Designing an antibody against a MerR family regulator

A tryptophan in a loop near the N-terminus marks our site on the target, a MerR family transcriptional regulator from Ideonella. The binder is an antibody Fv. Every structure and every shift in binding described here comes from computation, with no measurement to confirm it.

Target sequence: MSRHITTFEAWLSLDEFCRVGALSPDWVRSRLSTGLLQAVAGEAAECFDAAMLQRACRMAALERDFDAVPELAALVADLETEISRLRARLQHLGWEDASETDAQ

Starting heavy and light chains: VH: QVQLVQSGAEVKETGESLNISCKVSGNSSTNYLISWVRQMPGNGLEWMGRISSDGSVTNYRPSFQGHVTISADKSTSTAYLQWRSLKASDTAMYYCARPEGERVDGYGTSGPLDIWGQGTMVTVSS VL: EIVMTQSPLTLPVTPGAPASISCRSSQSLLFSEGVYFLDWYLQKPGQSPQLLIYLASFRASGVPDRFSGSGSGTDFTLKISRVEAEDVGVYYCMQRLKLYDFGQGTRLEIK

Folding the sequences together gives this model.
């Protein structure tokens, strides 16, 4: 058996990332150059995983809908992701935050 | 634009060796994956395996592992499909295909198989 | 290895009529919400395969809008709203979540 045969992952190309996310290539390249988006690590790859797709789409929406500067959009997207992770962990433990008008 | 140009049709006898090629031409990056796809007469497409352009990563469909060898030469942008000893059942059309996207080290590919070679017909008589 | 099963295997169609081809995978092709690694190819008689649809629903460059793809999870459909003579050939679905596996093909014929 080849020692390479068992490693397989699928990622989005830049073209697919832009099509699926409804993102302009220039917008994406700009955010890559400032480090607000990151491609999957590699030699010269412009490939994207699911987490970065979610982040990019959320950033673009915040910039569009709230006129947020890119750094703020990235921060909000990151905070929303962390909130989701913490809520999922609480659900796994069987606990919910009882405070209320909160956005569960 | 990027094209895959395959070597010409082959007529061989059982037991002979064979090496067919797939050359990447046009304006292409140097870091990509090439797949080989078999189509037996009257049958559908079968993915056989793939290789990185520098030869460092190879994946085979298990049914083809040990029956064929896939290799690549980065300096000539050429991938190869090789048999040490042909069987009559190796009679088929062989395509190379690749995504337009680039390979990321140690991991899979990005993109569908959107670039295809013209095919190489291999006929093996018993 | 993901088993890809197409139906029907042969599809005779009157010119101008709609056509629908089904593809089922043995496991989910989900990459992320709404994104599935399922592509469709057409092999016209005497030609190499060509990409039609990628990620279940996106048309490749130059593909007419009468072709559409849909589906989720394990069940996917390619539709042709009005079949033309140039659409004759064999249609393949292919998964690319874990390496590649083709369906067995659907031969579209004009009747």

That tryptophan is target W11, flanked by A10 and L12, with F8 before it and a helix bearing D15, E16 and R19 after it. Numbering runs sequentially along each chain. Each round mutates the best design so far, the template, and is compared with it.

What does heavy T58S + light F37V do? It is predicted to impair binding. Light F37, in CDR-L1, rests against target A10, W11 and L12, whereas valine reaches only A10. Neither side chain at heavy 58, in CDR-H2, makes a steady contact, so lost nonpolar surface is the likelier cause.

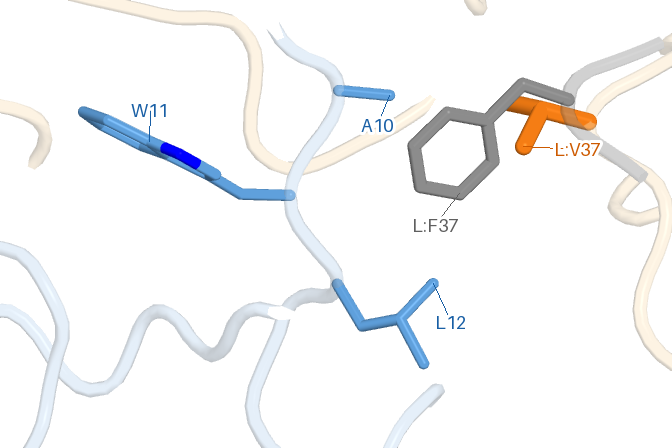
Light F37V beside target A10, W11 and L12, with the old side chain gray, the new one orange and the target blue. Throughout, dashed lines are the polar contacts of just the one model drawn; only those that persist from model to model count as bonds in the text.

How about heavy R103Y + S110V with light L99G? This ranks higher and becomes the template. In CDR-H3, valine turns serine's glancing contacts with target S13 and C47 into real packing, while Y103 just brushes target E46. Glycine in CDR-L3 nearly lets go of target F8, but heavy R50 and light Y100 now lean on that ring. Better packing may explain the gain, though no mutation is isolated.

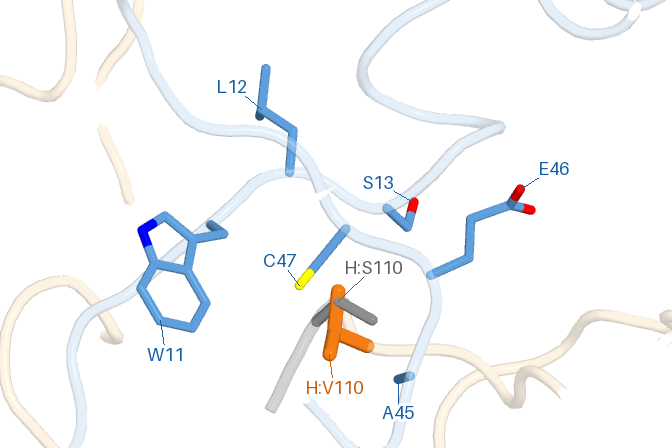
Heavy S110V with target W11, L12, S13, A45, E46 and C47.

Where does heavy P112A with light F37M + Y100P land? It ranks lower. Methionine keeps target A10 and L12 but misses W11, and proline in CDR-L3 loses target F8. Heavy 112, in CDR-H3, grazes target E16 either way, although removing its proline could loosen the loop.

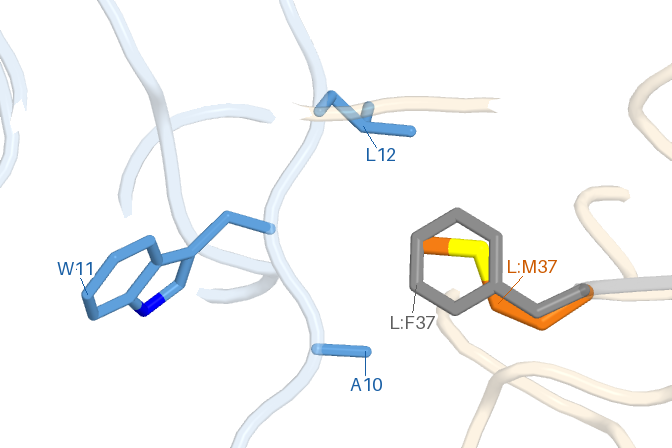
Light F37M with target A10, W11 and L12.

What happens with heavy G108E + G111A + P112V, all in CDR-H3? The calculation disfavors it. Glutamate reaches target I5 but brings its negative charge near target E43. Positions 111 and 112 lose their faint contact with target E16, and heavy V110 leaves target S13. Repulsion or altered loop shape could be responsible.

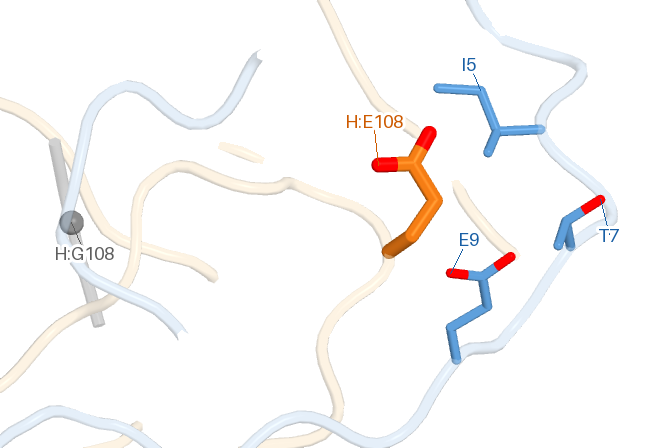
Heavy G108E with target I5, T7 and E9, the old binder laid onto the new pose.

And heavy G108V + light F37L? The pair is predicted to be tolerated, with about the same rank. Valine fills space against target I5, E9, A10 and W11, where glycine had no steady partner. Leucine only skims target A10 and L12, so gain and loss may cancel. The template stays.

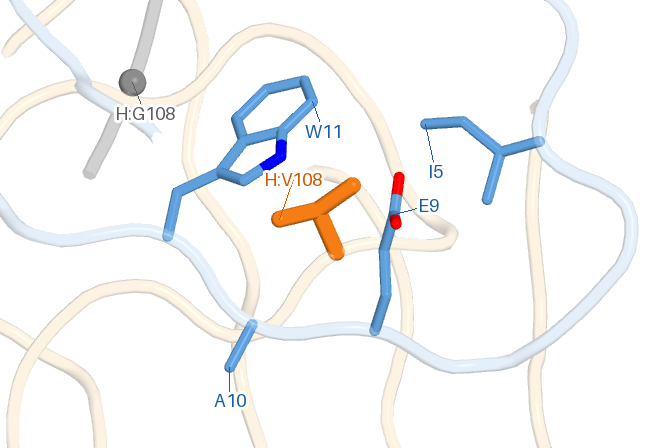
Heavy G108V with target I5, E9, A10 and W11, the old binder laid onto the new pose.

What follows from heavy S52I + V110A with light Y54A? The ranking is essentially unchanged, as is the template. Heavy 52, in CDR-H2, stays clear of the target, and alanine at 110 still meets target S13 and C47, adding W11. Light Y54, a framework residue, gives up packing on target E16 and a hydrogen bond to R19. New backbone hydrogen bonds from heavy G111 and light R59 to those same residues may compensate.

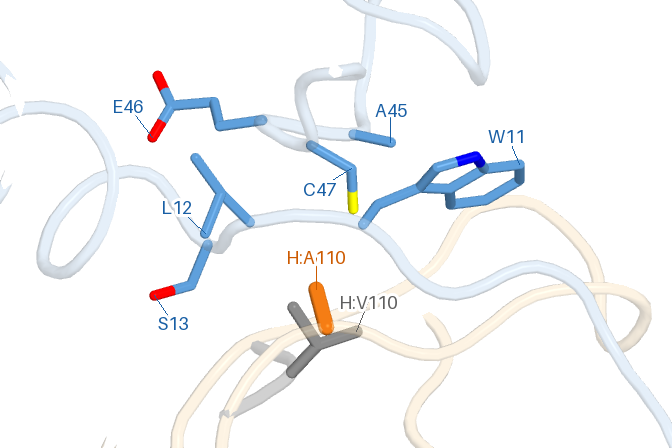
Heavy V110A with target W11, L12, S13, A45, E46 and C47.

Now light F37K + L55W + R96L: what would you expect? It is predicted to be severely damaging, and no reliable pose emerges. In the template, F37 covers the target W11 patch, L55 in CDR-L2 lies against target L12 and E16, and R96 in CDR-L3 forms a salt bridge with E16. Charge on a nonpolar patch, crowding and loss of the bridge are all plausible, but cannot be separated.

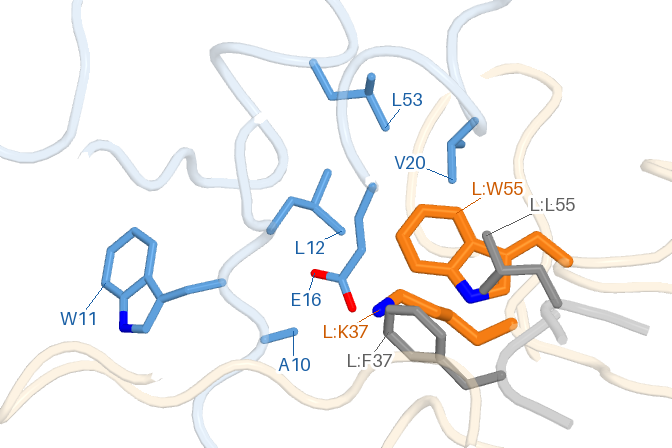
Light L55W and F37K with target A10, W11, L12, E16, V20 and L53.

How does heavy D105F + Y107N with light Y54L fare? It ranks about level, so the template stands. In CDR-H3, the previously unengaged position 105 finds target A41, and 107 trades a slight touch on target E43 for packing on I5. Leucine keeps target E16 but cannot hydrogen-bond to R19, which light R59's backbone again picks up. That tyrosine seems replaceable.

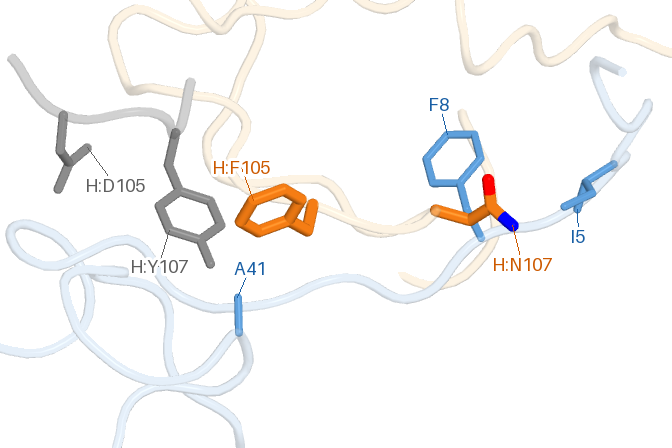
Heavy Y107N and D105F with target I5, F8 and A41, the old binder laid onto the new pose.

What about heavy V57G + T58N with light Y100W? It is predicted to be neutral and is not kept. In CDR-H2, position 57 remains at the fringe of target R3 and I5, while 58 loses its backbone hydrogen bonds to them. Tryptophan loses target F8. The contacts do not explain why this costs so little.

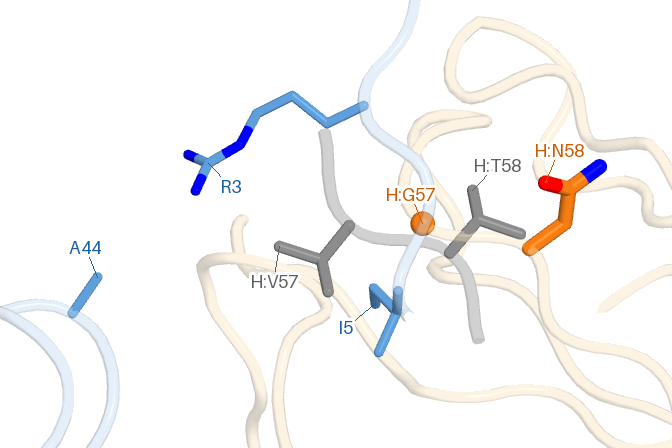
Heavy T58N and V57G with target R3, I5 and A44.

What comes of heavy L33Y + T58I? It is predicted to improve binding and becomes the template. In CDR-H1, the longer tyrosine reaches target A44, where leucine held nothing steadily. Isoleucine exchanges backbone bonds with target R3 and I5 for packing on H4. Meanwhile heavy E102's backbone bonds to target D15, and heavy Y103 settles against D15 and P25. The broader footprint probably helps.

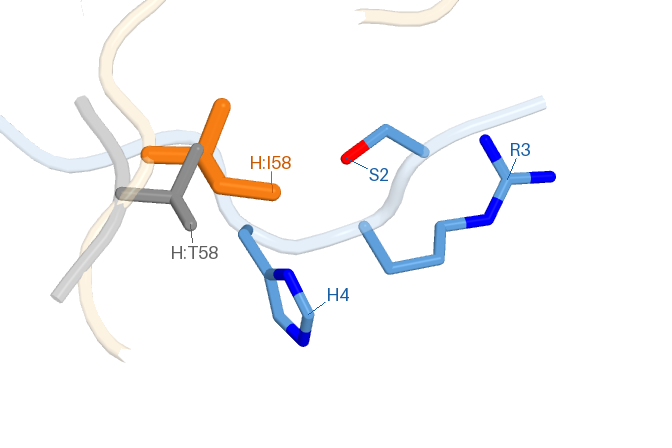
Heavy T58I with target S2, R3 and H4.

Which way does light S32Y + F37L go? It ranks lower, and the pose moves. In CDR-L1, serine lightly touched target A50 and L53, while tyrosine presses on L53 and Q54. Leucine again loses W11 and only skims A10 and L12. F37L was tolerated alongside G108V, so either tyrosine's bulk or uncompensated loss of packing may be at fault.

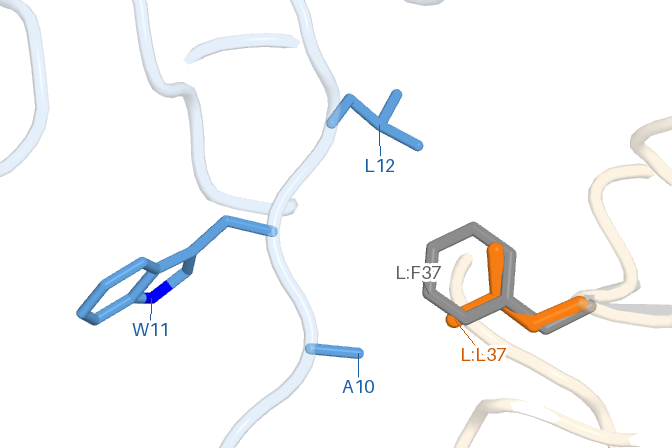
Light F37L with target A10, W11 and L12.

What is the effect of heavy G101R + G111H with light F58V? The calculation strongly disfavors it. The CDR-H3 glycines lay just within reach of target D15 and E16. Arginine finds no steady partner, and histidine meets target S13. Valine in CDR-L2 keeps target R19 but loses V20. The pose shifts and heavy E102 and Y103 release D15, suggesting the loop lacks room for this bulk.

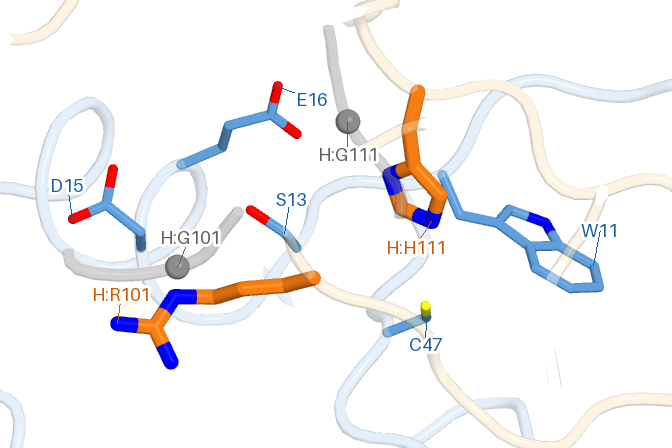
Heavy G111H and G101R with target W11, S13, D15, E16 and C47.

And heavy E102Y with light F37M + Y100P? This is predicted to be advantageous and becomes the template. In CDR-H3, tyrosine keeps the backbone bond to target D15 and adds packing, while removing a negative charge beside that aspartate. Methionine only brushes the target W11 patch, but proline now retains F8. Heavy R50 gains a bond to target E9's backbone, while heavy D105 loses a salt bridge to target R29. The same light mutations ranked lower with P112A, which hints at E102Y, though the templates differ too.

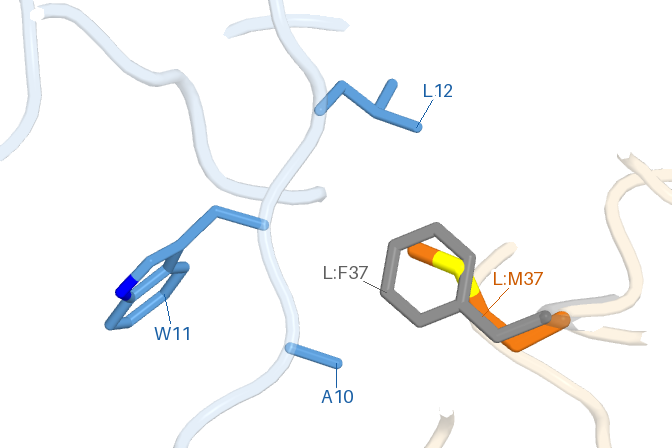
Light F37M with target A10, W11 and L12.

What does heavy R50G + G108R + G111L bring? It ranks far lower, with a displaced pose. Removing the CDR-H2 arginine sacrifices both packing on target F8 and the bond to E9's backbone. R108 merely grazes target F8, E9 and W11, and L111 meets target S13 instead of skimming E16. A lost anchor and a crowded CDR-H3 may both contribute.

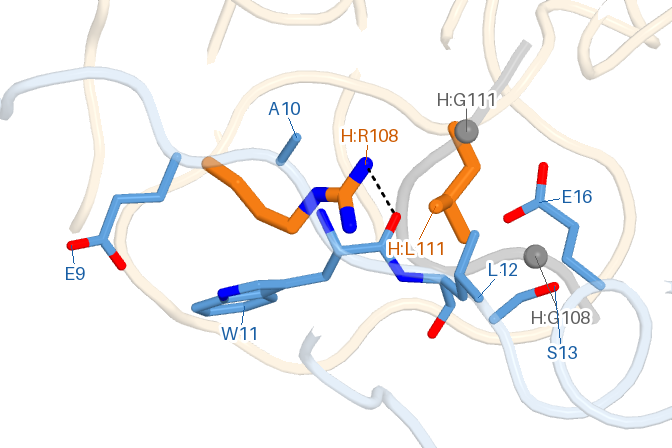
Heavy G108R and G111L with target E9, A10, W11, L12, S13 and E16, the old binder laid onto the new pose.

How does heavy Y33L + V57G compare? It is predicted to impair binding greatly. By now Y33 hydrogen-bonds to target E43 and rests on A45, and leucine does neither. Glycine loses valine's packing on target A44, the pose slides, and heavy R50 leaves target F8 and E9. V57G was tolerated earlier, which points toward Y33, but valine was less engaged then.

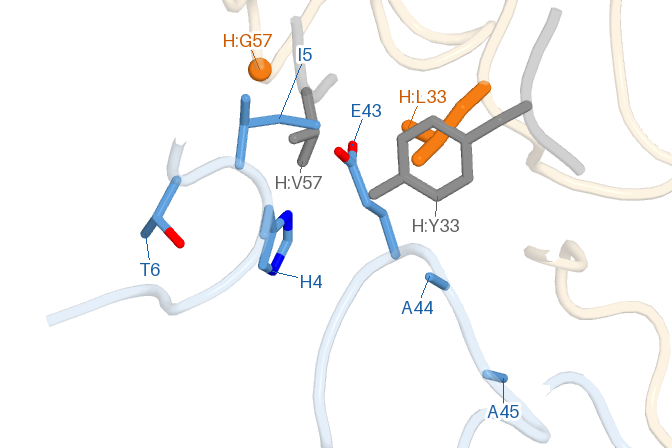
Heavy Y33L and V57G with target H4, I5, T6, E43, A44 and A45.

The best design therefore carries heavy L33Y + T58I + E102Y + R103Y + S110V and light F37M + L99G + Y100P. It ranks far above the start, with a confidently predicted interface.

Final heavy and light chains: VH: QVQLVQSGAEVKETGESLNISCKVSGNSSTNYYISWVRQMPGNGLEWMGRISSDGSVINYRPSFQGHVTISADKSTSTAYLQWRSLKASDTAMYYCARPEGYYVDGYGTVGPLDIWGQGTMVTVSS VL: EIVMTQSPLTLPVTPGAPASISCRSSQSLLFSEGVYMLDWYLQKPGQSPQLLIYLASFRASGVPDRFSGSGSGTDFTLKISRVEAEDVGVYYCMQRLKGPDFGQGTRLEIK

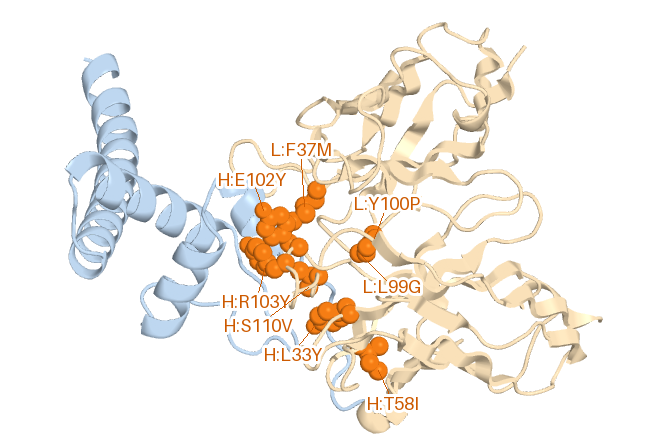
The whole final complex, with the target pale blue, the binder pale orange and side chains that differ from the start as orange spheres.

So what does this target want? The predictions favor nonpolar cover around target W11 and L12, from light F31 and L55 and a small side chain such as valine or alanine at heavy 110. Target F8 is enclosed by heavy W47, R50 and N59 and light P100, while CDR-H2 pairs its backbone with target H4 and T6. Tyrosines are favored at heavy 33, 102 and 103, facing target E43, D15 and P25 respectively. Light R96 supplies positive charge for target E16, and light F58 covers target R19 and V20. Light 54 is permissive, and light 37 depends on context.

The predictions argue against acidic side chains near the target's carboxylates, replacing heavy G111 or P112, adding bulk at heavy 101, and stripping heavy Y33, heavy R50 or light R96. Each of these warnings rests on mutations made together, so it is an inference.